Substitutions in a minibinder against a dinitrogenase iron-molybdenum cofactor biosynthesis domain-containing protein

Target, a bacterial dinitrogenase iron-molybdenum cofactor biosynthesis domain-containing protein: MNELIIACATNNGEEFVNDHFGSANYFDIYKMSKESIEKIDRVDNTSEEEKEDDGIHGDPNKAKGISGILKKKDVQVVVGYKMGPNIIRMKKKFVPVIVRNINIKNSLEIVKNNFDKIVEELNNGENRKHIVLE

Starting binder: SKNFFEAVWDLGERTYYEVLGLLSEFLKRVEKKYPEDSPEAKELMKELEEFMEKNKHNPKVVEEFKELLKKVQ

A model of the two together, with the target as the first chain:
Amino acid sequence: MNELIIACATNNGEEFVNDHFGSANYFDIYKMSKESIEKIDRVDNTSEEEKEDDGIHGDPNKAKGISGILKKKDVQVVVGYKMGPNIIRMKKKFVPVIVRNINIKNSLEIVKNNFDKIVEELNNGENRKHIVLE
Amino acid sequence: SKNFFEAVWDLGERTYYEVLGLLSEFLKRVEKKYPEDSPEAKELMKELEEFMEKNKHNPKVVEEFKELLKKVQ
């Protein structure tokens, strides 16, 4: 498989939210290959507002909300500027990628340049680790 | 007052994500080795909570977390 379905957390479609991934009003969905990046959808974040997520106790309502929304769109990778402790749960279902560039288009070029690394982590299942890119 | 994750974020972004990785590994090891709600799992989770409170402003939190992780093979 040479394509990835990627969710970007945003309020405006141009920049990642400068906050935890789950705090965004929208998830913009992209289809990516080594050669191309195409925005294919936008979904509203209809999950319950993020309150306290310490990553340890697990808030099942949050996990069901955001994970359910993204899973219905066949998302494999979640990309953001910052991620909270919920990354510990998210990595069981998605590859979490933090890019230290708030601009989505520039960051997705960086993600594309690391395409094979991300596919490798996707295939690691429960042993999956988050990825930090610059 | 800041919680552990907020305090560790103030120590540095690299430290923060490294701590999240170590925490993930600790939780995975505890879950793999002991039944949920077993006395052993409960004691390790208590040790984790005490560690987090004691170390939330510690610039050496990564090194100390690696020592904690050694308690769970």

All structures and effects described here were obtained by computation, and none was measured by experiment.

Round 1. K28L+E31D altered the binder's second helix, where K28 had formed a hydrogen bond with target N127 and E31 had grazed target K92. The variant was expected to be a much weaker binder than the starting sequence and was discarded. It could not be placed reliably on the target, so neither its contacts nor the share of each substitution in the loss could be established.

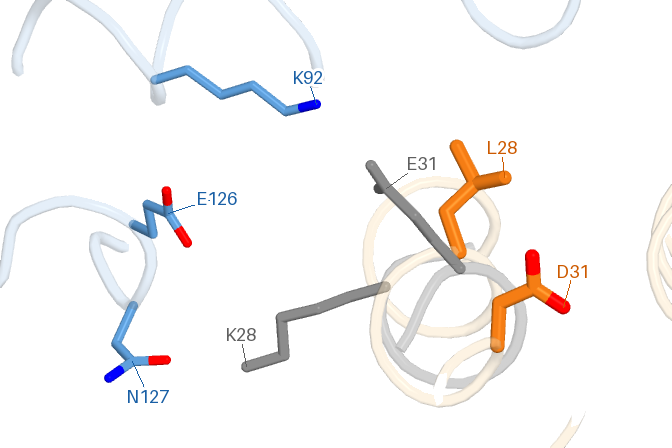
K28L+E31D laid onto the earlier design's pose near target K92, E126 and N127, with old side chains gray, new ones orange and target residues blue. Each close-up shows one of several predicted models, with close polar atoms joined by dashes; the text goes by what most predictions agree on, which may be fewer bonds.

Round 2. K28N, made alone, replaced the same hydrogen-bonding lysine with a shorter, neutral amide. This variant was expected to be a stronger binder and became the parent sequence. N28 lost the bond to target N127 and made only light contact with target K92 and E126. Such contacts hardly explained the gain, although removing a positive charge near K92 may have eased repulsion.

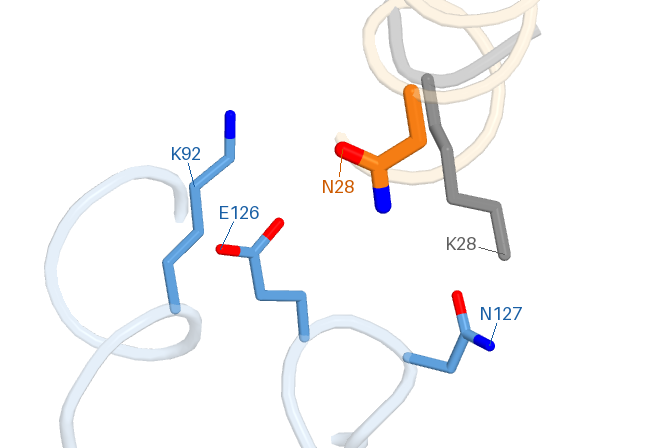
K28N with target K92, E126 and N127.

Round 3. Y16S+E49N changed a tyrosine in the second helix that hydrogen-bonded to the backbone of target M83, and a glutamate in the third that hydrogen-bonded to target H57. A much weaker binder was expected, and the pair was dropped. No dependable model of the complex emerged. Both replacements were shorter and may have been unable to reach the old partners, but their effects could not be separated.

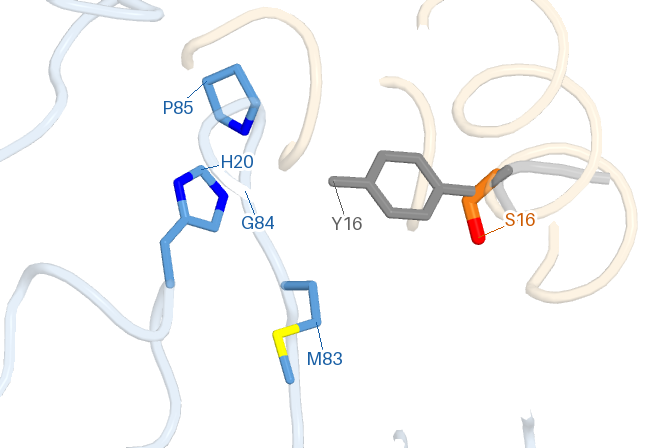
Y16S with target H20, M83, G84 and P85.

Round 4. In F5N+K32A, the first substitution removed a ring in the binder's first helix that lay against target D54 and P85. The second removed a lysine that, in this parent sequence, hydrogen-bonded to target N127. The result was expected to be a far weaker binder and was not retained. N5 still met P85 but not D54, and A32 had no lasting contact with the target. Either the lost aromatic surface or the lost hydrogen bond could have been responsible.

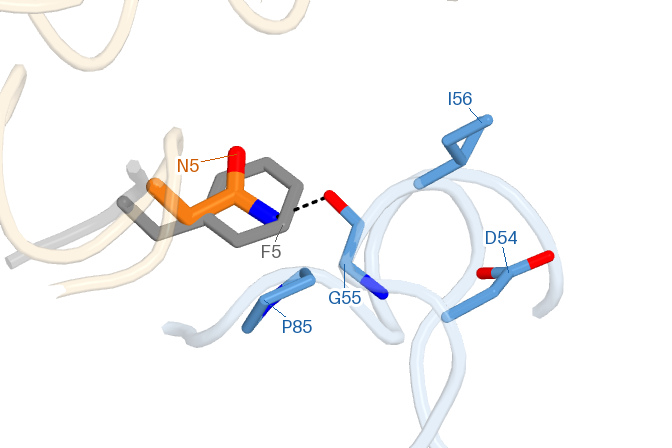
F5N with target D54, G55, I56 and P85.

Round 5. K2R+E13W+H57N combined changes at binder loop residues K2 and H57, neither in steady contact with the target, with a change in the second helix, where E13 lay against target R100 and formed a salt bridge with it. The combination was expected to be a stronger binder, and all three substitutions entered the parent sequence. W13 gave up the salt bridge but spread across target R100, V132 and E134, while R2 and N57 remained unengaged. A broad indole ring can cover both a valine and the aliphatic stems of charged residues, which made E13W the likeliest contributor, though it was not tested alone.

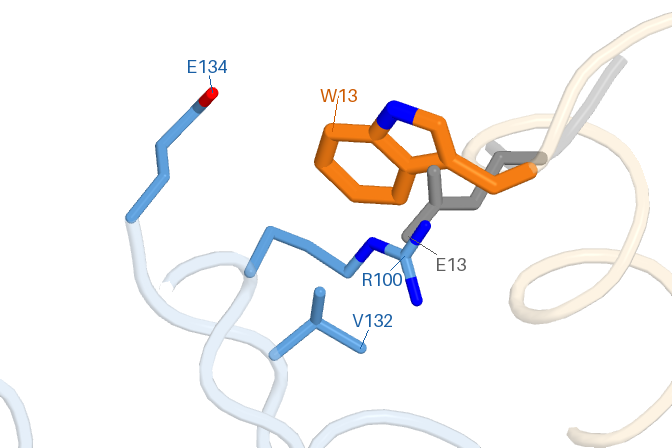
E13W with target R100, V132 and E134.

Round 6. R14H+S24W acted on the second helix, where R14 formed a salt bridge with target E134, and S24 sat against target I88 and K91 and hydrogen-bonded to the latter. The variant was expected to be a much weaker binder, so the parent sequence stood. H14 only brushed E134. W24 contacted target I88, K91 and K92 without the hydrogen bond, and binder E49 came to rest on target I56. The added packing apparently did not make up for the lost polar interactions.

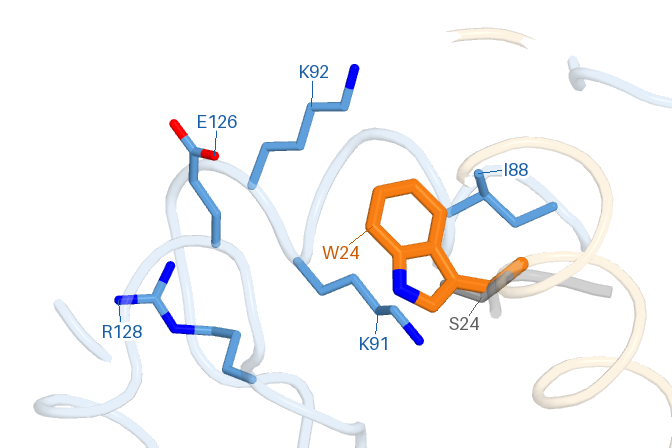
S24W with target I88, K91, K92, E126 and R128.

Round 7. F5W+W13E+L48Y enlarged the binder ring lying on target D54 and P85, returned glutamate to the position covering target R100, V132 and E134, and replaced a third-helix leucine that skimmed target I56. Expected to be a far weaker binder, the variant was set aside. Its position on the target was uncertain. Losing W13 may have mattered, but the starting design had been accommodated with glutamate there, so the bulkier rings at binder positions 5 and 48 were also suspect.

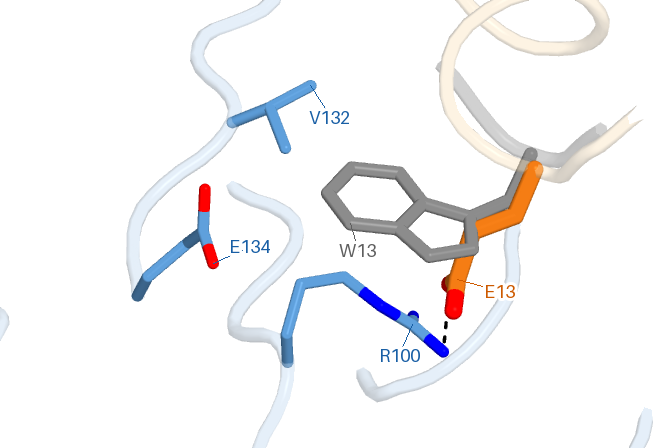
W13E with target R100, V132 and E134.

Round 8. R14L exchanged the binder arginine paired with target E134 for an uncharged, hydrophobic residue. This single change was expected to give a much weaker binder and was rejected. L14 made no persistent contact with the target. The loss most likely reflected the missing salt bridge, which the shorter and largely neutral histidine of round 6 had also failed to form.

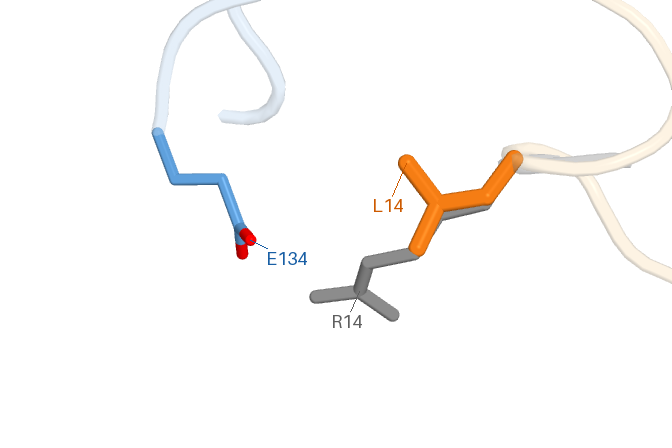
R14L with target E134.

Round 9. Y16T put a small, branched alcohol in place of the binder tyrosine bonded to the backbone of target M83. The expectation was a far weaker binder, and Y16 was kept. T16 did not engage the target. Binder Y17 gained packing against M83 but lost it against target H130, and binder F5 left target D54. As with serine in round 3, a hydroxyl alone seemed insufficient, probably because the ring was needed to carry it as far as the target backbone.

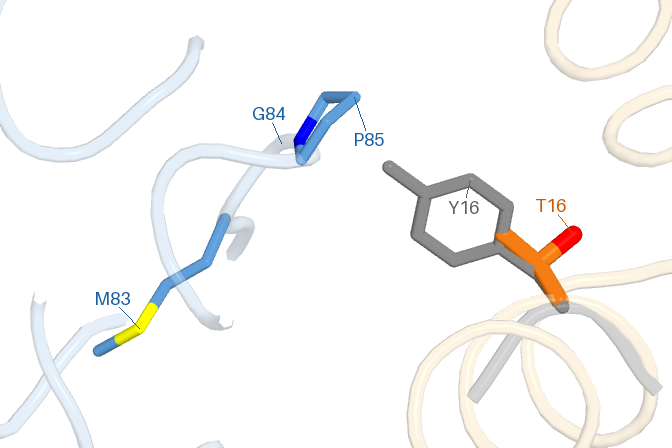
Y16T with target M83, G84 and P85.

Round 10. M52L changed a methionine in the binder's third helix that rested on target I56. The variant was expected to be about as strong a binder as the parent sequence, which was left unchanged. L52 only just reached I56. Close packing here therefore seemed to contribute little, at least while the side chain stayed nonpolar.

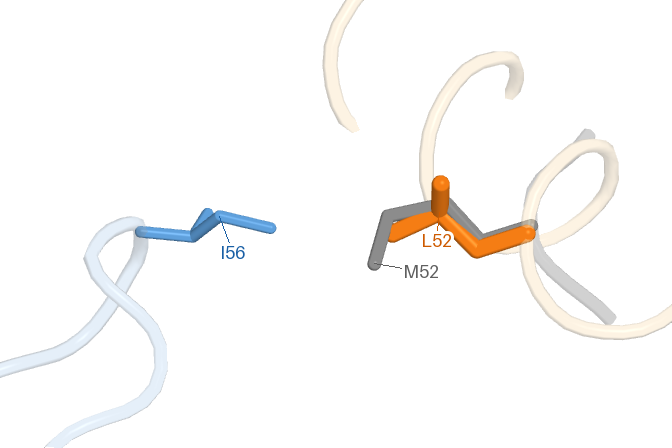
M52L with target I56.

Round 11. W13R+L23F+M52H replaced three nonpolar binder residues: W13 on target R100, V132 and E134, L23 on target I56 and I88, and M52 on I56. A much weaker binder was expected, and none of the changes was carried forward. The complex could not be modelled with confidence. Arginine might have been repelled by R100, phenylalanine might have crowded the isoleucines, and histidine might have been too polar for I56, but these possibilities could not be told apart.

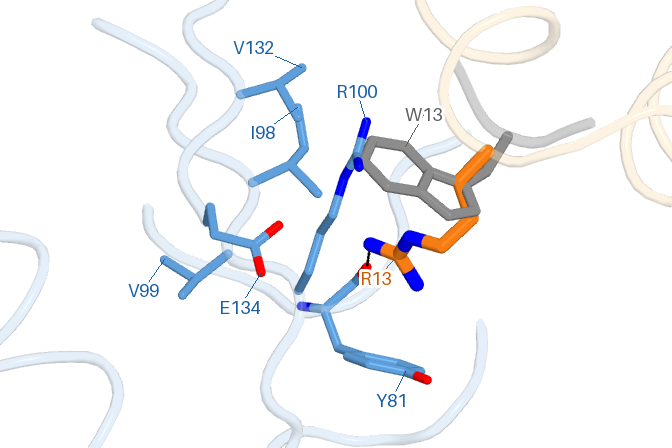
W13R with target Y81, I98, V99, R100, V132 and E134.

Round 12. R14K substituted lysine for the binder arginine that formed the salt bridge with target E134. It was expected to be an essentially equivalent binder, and the parent sequence retained arginine. K14 preserved the bridge. Set beside leucine and histidine, this suggested that the position needed a positive charge on a long side chain, and that the guanidinium group itself was not essential.

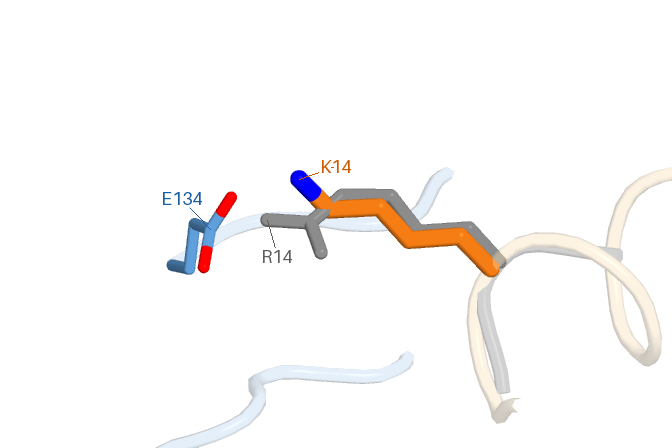
R14K with target E134.

Round 13. W9G+L68F removed a first-helix tryptophan that lay against target K82 and enlarged a fourth-helix leucine that had no steady target contact. The pair was expected to make a stronger binder and was adopted into the parent sequence. Neither G9 nor F68 engaged the target, so the contacts did not account for the improvement. A change in the packing of the binder's own helices was one possibility, and neither substitution could be credited alone.

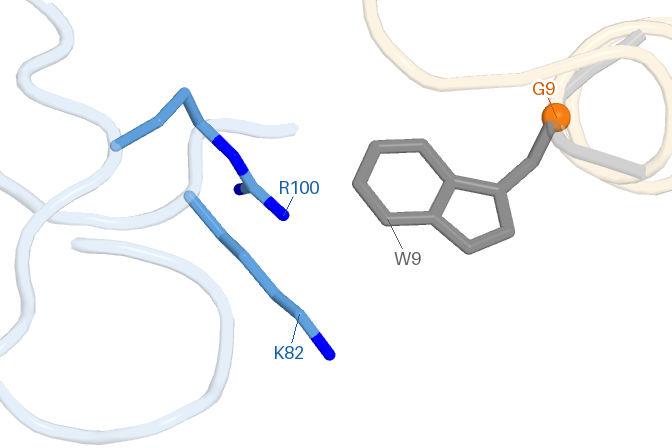
W9G with target K82 and R100.

Round 14. Y16L+G21M+N28L fell along the second helix. Binder Y16 had been bonded to the backbone of target M83, G21 had lightly touched target H130, and N28 had lain at the fringe of target K91, E126 and N127. The variant was expected to be a far weaker binder and went no further. No trustworthy arrangement of the two proteins was found. Leucine could not supply the hydrogen bond of Y16, consistent with round 9, although added bulk at position 21 or lost polarity at position 28 may also have contributed.

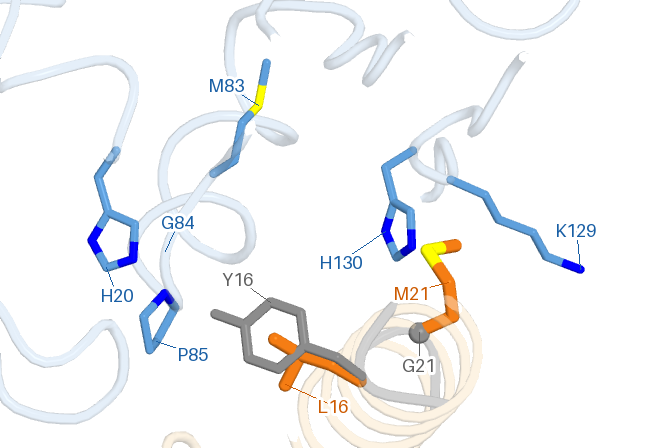
Y16L+G21M laid onto the earlier design's pose near target H20, M83, G84, P85, K129 and H130.

Round 15. L23I replaced a binder leucine, now resting on target I88, with its isomer. The variant was expected to be neither a stronger nor a weaker binder to any clear degree, and L23 stayed. I23 contacted both target I56 and I88, while binder L27 lost its contact with I88. Hydrophobic packing appeared to have been redistributed with no net gain.

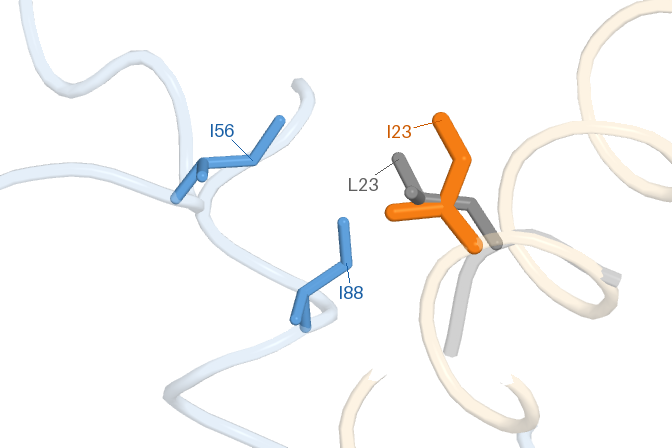
L23I with target I56 and I88.

Round 16. Y17V+L20Y+E31M again changed the second helix. Binder Y17 had hydrogen-bonded to the backbone of target M83, lain against target I98 and V132, and made a backbone hydrogen bond with target H130. L20 had covered target P85 and I87, and E31 by now formed a salt bridge with target K92. The variant was expected to be a much weaker binder and was discarded.

The binder shifted on the target. V17 kept only V132, M31 lost steady contact, and S24 left target K91. Y20 met target M83, G84, I87 and I98 and hydrogen-bonded to the G84 backbone, while W13 gained target Y81 and I98, including a hydrogen bond to the Y81 backbone. The larger Y20 may have displaced the helix, and the new contacts apparently did not replace those of Y17 and E31.

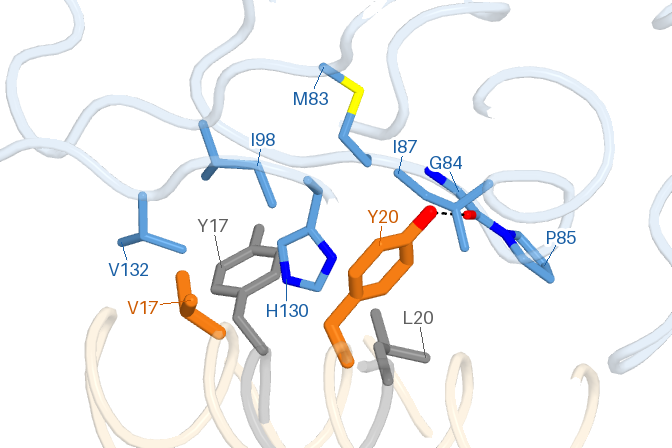
L20Y+Y17V with target M83, G84, P85, I87, I98, H130 and V132.

Round 17. F5N, this time alone, replaced the binder phenylalanine lying on target P85. A far weaker binder was expected, and F5 was retained. N5 had no stable contact with the target. Aromatic rings stack well against proline, and a small polar amide was probably a poor substitute. This suggested that F5N could have accounted for much of the loss in round 4.

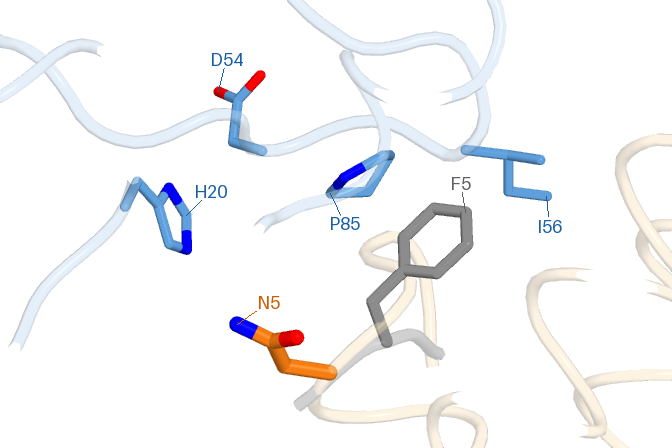
F5N with target H20, D54, I56 and P85.

The best design overall was the parent sequence from round 13, carrying K2R+W9G+E13W+K28N+H57N+L68F. It had a confidently modelled interface and was expected to be a much stronger binder than the starting design.

Final binder: SRNFFEAVGDLGWRTYYEVLGLLSEFLNRVEKKYPEDSPEAKELMKELEEFMEKNKNNPKVVEEFKEFLKKVQ

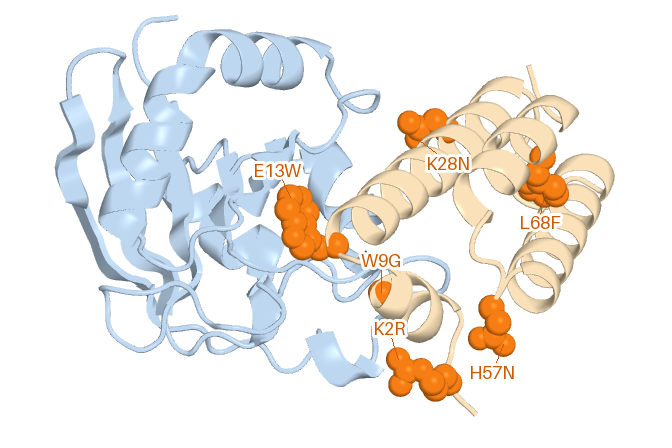
The final complex, with the target pale blue, the binder pale orange and the side chains that differ from the start shown as orange spheres.

The predictions favored an interface carried mainly by the binder's second helix and supported by F5 on target P85. Single substitutions gave the clearest requirements: a ring such as phenylalanine at binder position 5, a long cationic side chain at 14 to pair with target E134, tyrosine at 16 to reach the target M83 backbone, and asparagine over lysine at 28. Leucine or isoleucine suited binder position 23 near target I88, and methionine or leucine suited 52 near target I56.

On the less direct evidence of combined substitutions, the predictions also favored tryptophan at binder position 13 over target R100 and V132, tyrosine at 17 by target M83 and I98, leucine at 20 on target P85 and I87, serine at 24 beside target K91, and glutamate at 31 opposite target K92. Tryptophan at binder position 9 appeared dispensable. The changes to avoid were loss of the charge at 14, small polar residues at 5 or 16 and, more tentatively, added bulk at 20, 21, 23 or 24.